# Substitutions in a nanobody against a putative DNA packaging protein

Target, a putative DNA packaging protein (possibly one domain of it): MADILTLEEAKNYLRIDYNEDDTLLQSLMIAAIDYLRDAINDFDKKVTKEKFIKRAKILACVLVQDWYDNREQKESKDLSYTARSLLTQLQVGDNFE

Starting nanobody, numbered sequentially along the chain: QVQLVESGGGLVQAEGSLRLSCLVSGDTFRGAEMGWYRQAPGKQREFVARIIGDDVTFYADSVRGRFTISKDNSKKTLYLQMGSLQPEDTAVYYCRLLFLDSYWGQGTQVTVSS

The site combined a helical face, including target Leu28, Asp34, Tyr35, Asp38 and Trp67, with a polar loop running from Asn70 to Asp78. All structures and outcomes here came from a structure prediction model, and no binding was measured. Each design was built on the current lead and compared with it.

## Gly31→Ser + Asp101→Gly

Predicted binding was improved, and this design became the current lead. In CDR1, Gly31 had hydrogen-bonded to target Asp38 through its backbone. Serine also bonded to Asp38 and added close contact with it and Asp34. In CDR3, Gly101 traded a salt bridge with target Arg84 for a backbone hydrogen bond to Asp78. A small hydroxyl group plausibly suited the acidic patch, but either substitution could have driven the gain.

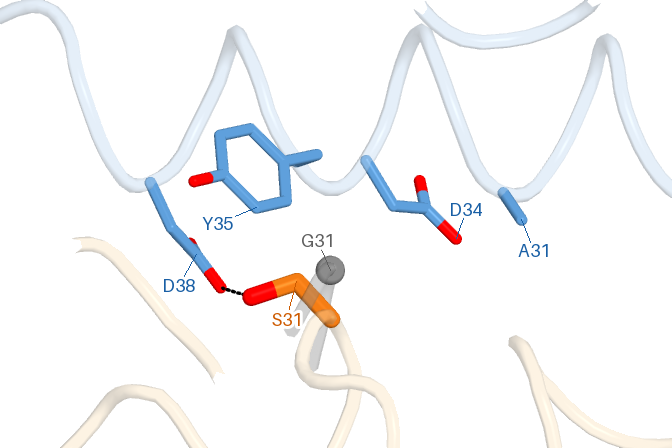
Gly31→Ser near target Ala31, Asp34, Tyr35 and Asp38, with the old side chain in gray, the new in orange and target residues in blue. Only one of the repeated predictions is pictured each time, with dashes for its possible hydrogen bonds; the text counts only contacts that most of the models share.

## Arg50→Leu + Phe99→Val

This design was expected to be a far weaker binder. Arg50 in CDR2 had hydrogen-bonded to target Ser76 and the backbone of Arg71 and Gln73, while Phe99 in CDR3 had rested against Tyr35, Asp38 and Ala39. Leucine cannot form side-chain hydrogen bonds, and valine is much smaller than phenylalanine. The model could not place the variant reliably.

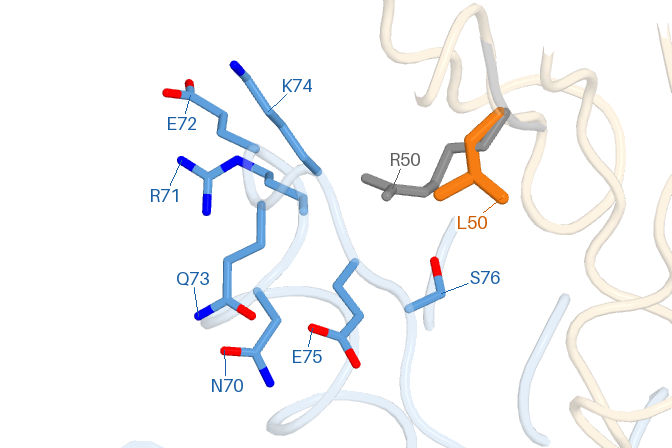
Arg50→Leu, overlaid on the earlier design's complex, beside target Asn70 to Ser76.

## Arg50→Ala + Phe99→Glu

Predicted binding was much weaker, with no dependable binding geometry. Alanine removed the long hydrogen-bond donor that had reached the target loop. Glutamate put a negative charge where a ring had lain beside target Asp38. Either could have been damaging.

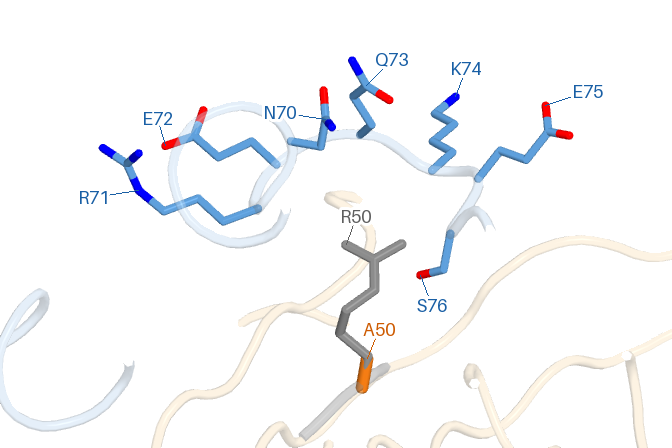
Arg50→Ala, superimposed on the earlier design's complex, near target Asn70 to Ser76.

## Gly53→Gln + Phe58→Gly

This CDR2 pair was computed to be strongly unfavorable. Gln53 made fuller contact with target Ala31 than glycine had and hydrogen-bonded to Asp34. However, Gly58 only grazed target Arg71 and Glu72, against which the phenyl ring had lain. Losing that ring may have outweighed the new bond.

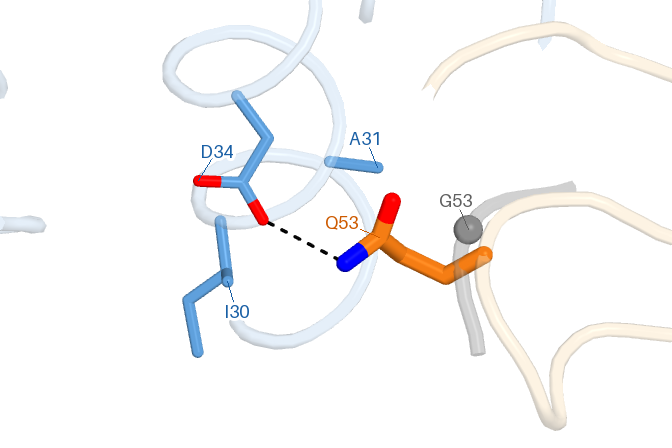
Gly53→Gln with target Ile30, Ala31 and Asp34.

## Glu33→Asp + Leu100→Gly

By the model, this design was less likely to bind. In CDR1, Asp33 preserved the hydrogen bond to target Ser76. In CDR3, Gly100 kept a backbone bond to target Tyr35 and added one to Arg84, but gave up leucine's contact with Tyr35 and Leu87. The missing hydrophobic side chain was a plausible cause.

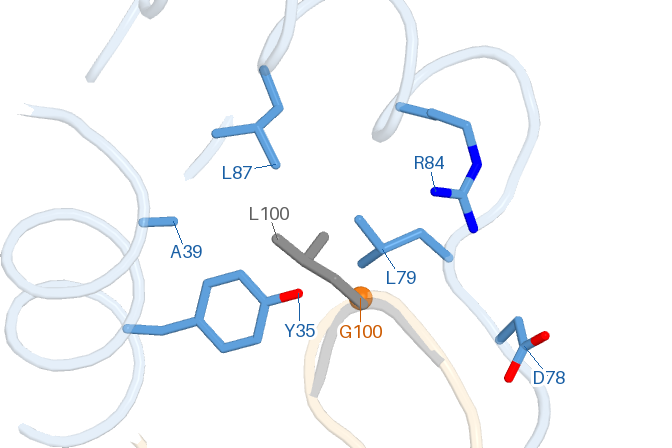
Leu100→Gly near target Tyr35, Ala39, Arg84 and Leu87.

## Thr28→Gly + Leu98→Asn

Predicted binding was stronger, and both substitutions entered the current lead. Thr28 in CDR1 had only brushed target Asp38, and glycine made no lasting contact. Leu98 in CDR3 had sat against target Ser76 and Asp78, whereas asparagine hydrogen-bonded to Ser76, which binder Arg50 no longer did. An amide may have suited this polar loop better, although its effect was not isolated.

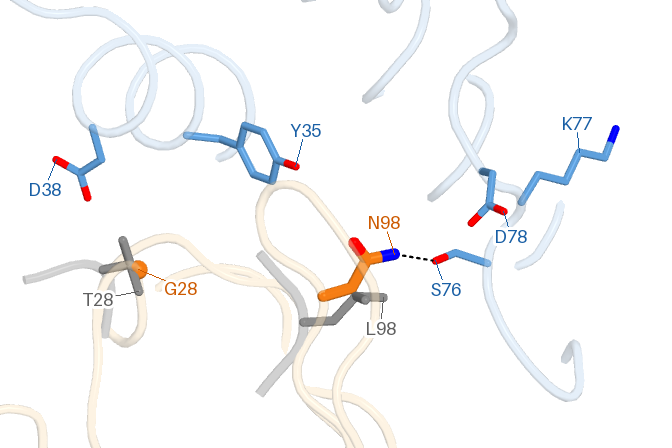
Leu98→Asn and Thr28→Gly with target Tyr35, Asp38 and Ser76 to Asp78.

## Asp55→Ser + Ser102→Leu

Predicted binding was essentially unchanged, so the current lead stayed. Neither residue at CDR2 position 55 consistently touched the target. In CDR3, Leu102 reached target Asp78, where serine had made no stable contact, but this brought no evident net benefit.

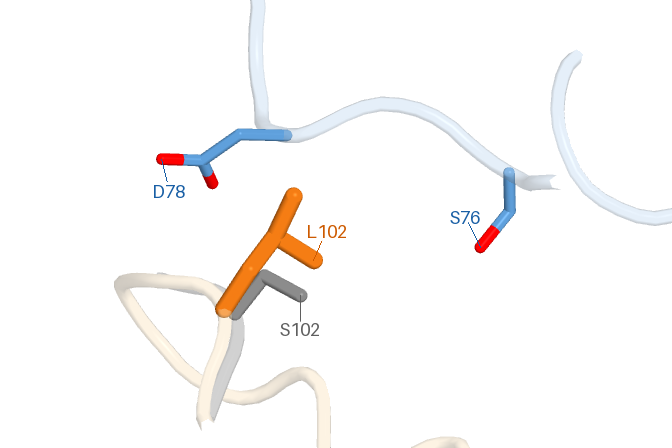
Ser102→Leu beside target Ser76 and Asp78.

## Arg50→Tyr + Ile52→Val

This design was expected to be a weaker binder. Arg50 had bonded to the backbone of target Asn70, Arg71 and Gln73, but tyrosine merely skimmed Lys74 and Ser76. Val52, also in CDR2, retained isoleucine's contacts with target Leu28 and Trp67. This pointed to the lost arginine, whose guanidinium group can bridge several backbone carbonyls.

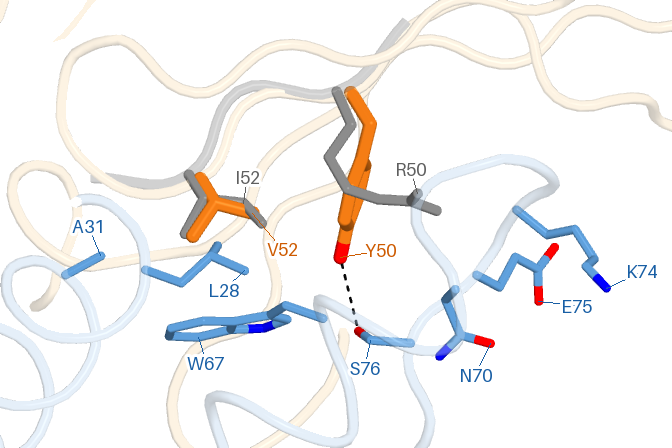
Arg50→Tyr and Ile52→Val near target Leu28, Trp67, Asn70, Lys74 and Ser76.

## Ser31→Gly + Phe99→Gln

Predicted binding was reduced. Gly31 lost serine's hydrogen bond to target Asp38 and touched the helix only lightly. Gln99 kept contact with target Tyr35 but not Asp38 or Ala39. The nanobody shifted, and the backbone of its residues 28 and 29 bonded to Asp38, apparently without making up for the losses.

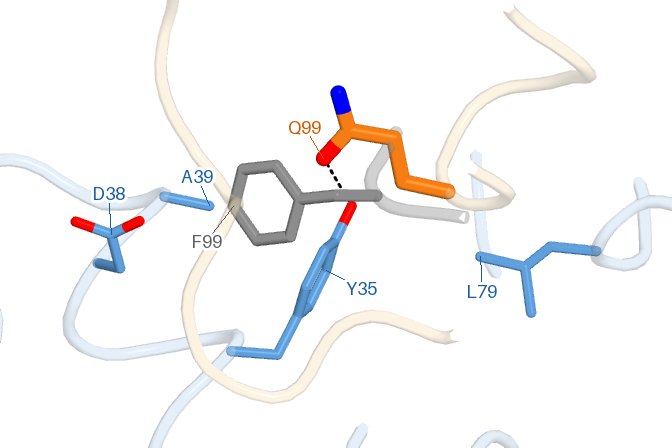
Phe99→Gln with target Tyr35, Asp38, Ala39 and Leu79.

## Glu33→Thr + Phe99→Arg

The model rated this design far less likely to bind and found no convincing placement. Glu33 had hydrogen-bonded to target Trp67 and Ser76, despite lying near the similarly charged Asp66. Arginine at 99 might seem a match for target Asp38, but this pair gave no sign that charge could replace the ring's flat surface.

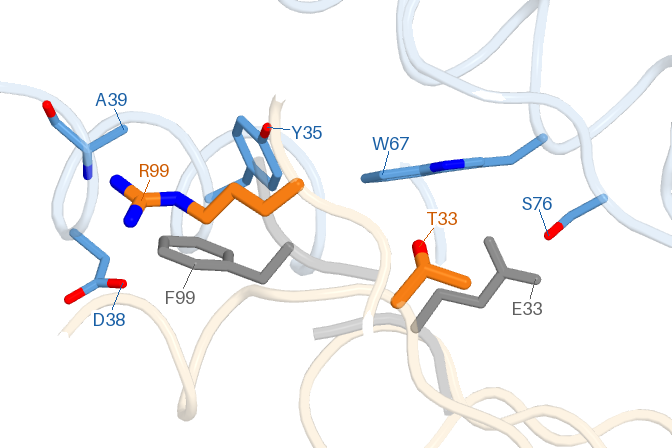
Phe99→Arg and Glu33→Thr near target Tyr35, Asp38, Ala39, Trp67 and Ser76.

## Ser31→Gln + Phe99→Val

These substitutions were computed to be highly unfavorable, leaving the binding geometry uncertain. Glutamine may have been too long for serine's place against target Asp34, Tyr35 and Asp38, and valine too short to cover the neighboring patch as Phe99 had.

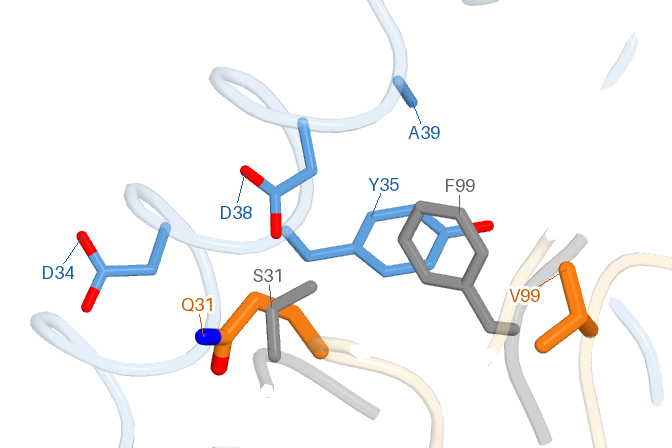
Phe99→Val and Ser31→Gln beside target Asp34, Tyr35, Asp38 and Ala39.

## Phe58→Lys + Arg96→Tyr

Predicted binding was sharply reduced. Lys58 formed a salt bridge with target Glu72 but abandoned the ring's contacts with Leu24 and Arg71. In CDR3, Tyr96 lay against target Ser76 without arginine's hydrogen bond to it or contact with Glu75. An exposed salt bridge competes with water and was probably poor compensation.

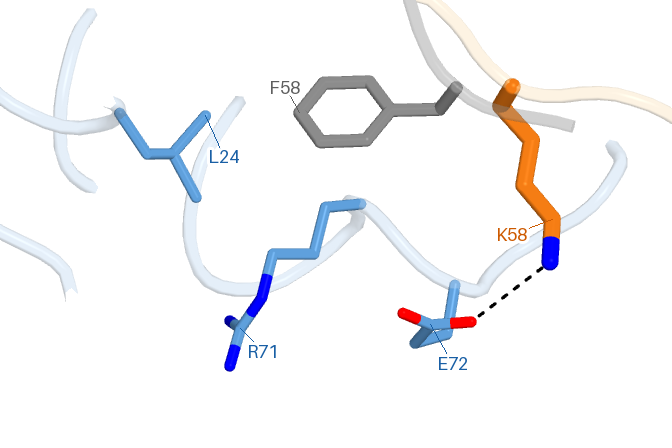
Phe58→Lys with target Leu24, Arg71 and Glu72.

## Arg50→Trp + Ile52→Met

This design was expected to be a much weaker binder. Trp50 leaned on target Lys74 but made none of arginine's bonds to the loop backbone. Met52 kept target Trp67 while exchanging Leu28 for Ala31. Framework salt bridges to target Glu72 and Glu75 also vanished, suggesting a looser hold on the loop.

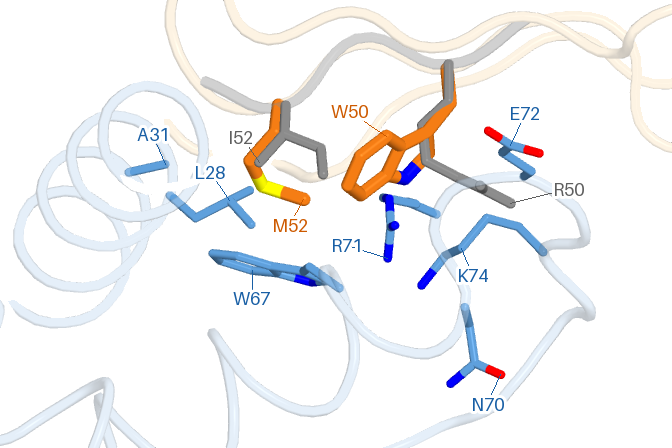
Arg50→Trp and Ile52→Met near target Leu28, Ala31, Trp67, Asn70, Arg71 and Lys74.

## Gly53→Ala + Phe58→His

Predicted binding was far weaker. Ala53 sat more closely against target Ala31. His58 stayed on target Arg71 and bonded to its backbone but lost Leu24, while binder Arg50 lost its own bond to Arg71. A smaller, more polar ring may have fitted poorly, though these modest changes did not fully explain so large a drop.

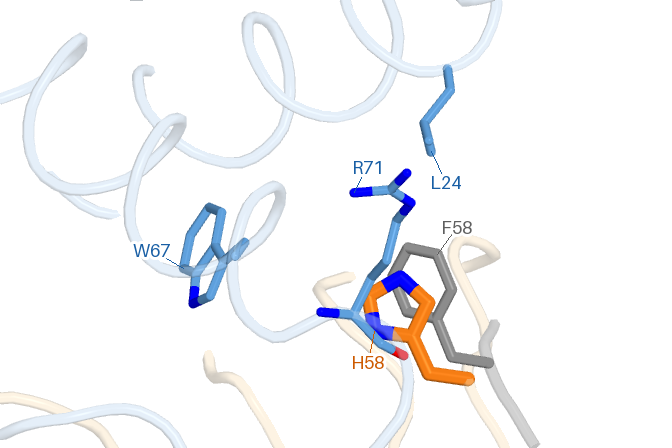
Phe58→His beside target Leu24, Trp67 and Arg71.

## Ile52→Ser + Arg96→Leu

By the model, this design was much less likely to bind, and no reliable complex emerged. Serine removed the hydrophobic bulk that had met target Leu28 and Trp67, and leucine could not reproduce the bond from Arg96 to target Ser76. Both regions of the site may have suffered.

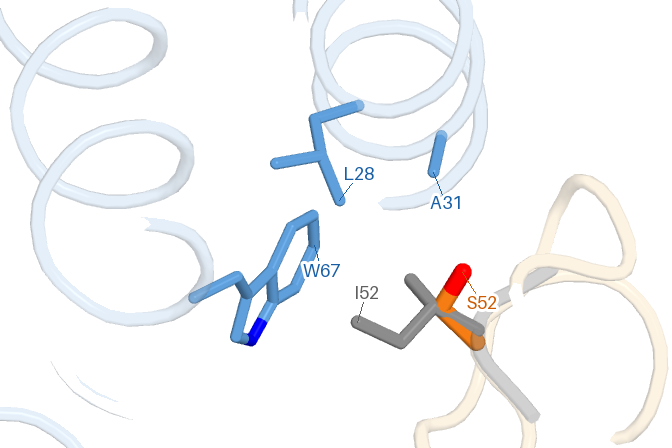
Ile52→Ser near target Leu28, Ala31 and Trp67.

## Glu33→Asp + Ser102→Leu

This pair was computed to be favorable and became the current lead. The shorter Asp33 gave up hydrogen bonds to target Trp67 and Ser76 but no longer approached Asp66, possibly easing repulsion. Leu102 settled against target Ser76, and binder Tyr37 and Arg50 formed new hydrogen bonds with Gln73. Each substitution had appeared earlier with another partner and no net gain, so the benefit may have depended on context.

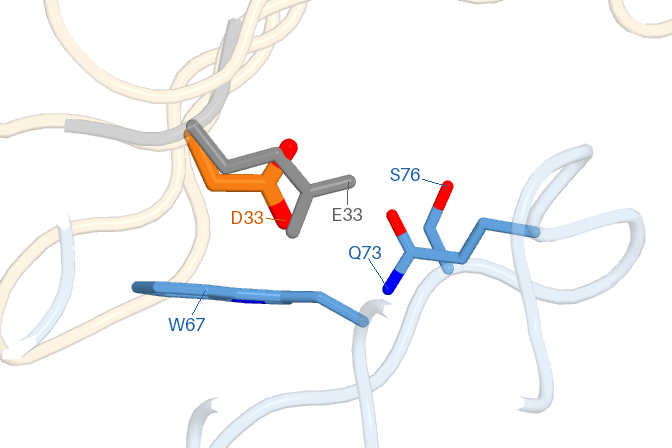
Glu33→Asp with target Trp67, Gln73 and Ser76.

## The final design

The best design carried Thr28→Gly + Gly31→Ser + Glu33→Asp + Leu98→Asn + Asp101→Gly + Ser102→Leu. Its predicted binding was far stronger than that of the starting nanobody, although the modelled interface was only moderately confident.

Final sequence: QVQLVESGGGLVQAEGSLRLSCLVSGDGFRSADMGWYRQAPGKQREFVARIIGDDVTFYADSVRGRFTISKDNSKKTLYLQMGSLQPEDTAVYYCRLNFLGLYWGQGTQVTVSS

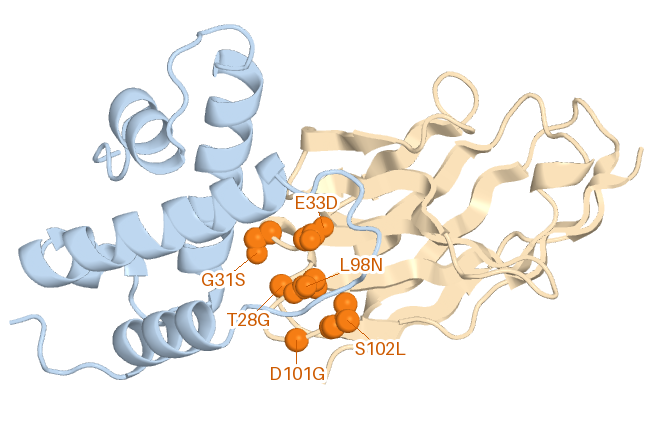
The final complex, with the target in pale blue, the nanobody in pale orange and side chains that differ from the start as orange spheres.

## What this target wants from a binder

On the helical face, the predictions favored hydrophobic side chains: Phe99 against target Tyr35, Asp38 and Ala39, Leu100 nearby, Ile52 against Trp67, and Phe58 against Leu24 and Arg71. They also favored a small hydrogen-bonding residue, Ser31, beside target Asp38.

Along the target loop, they favored hydrogen-bond donors. Binder Arg50 engaged the Asn70 and Arg71 backbone, Arg96 met Gln73, Asn98 reached the Lys77 backbone, and the backbone of Gly101 bonded to Asp78.

The predictions argued against replacing Arg50, Phe58, Arg96 or Phe99, and against stripping the hydrophobic side chain from position 52 or 100, even where a new polar contact resulted. Because every substitution came with a partner, these preferences remain inferences from paired changes.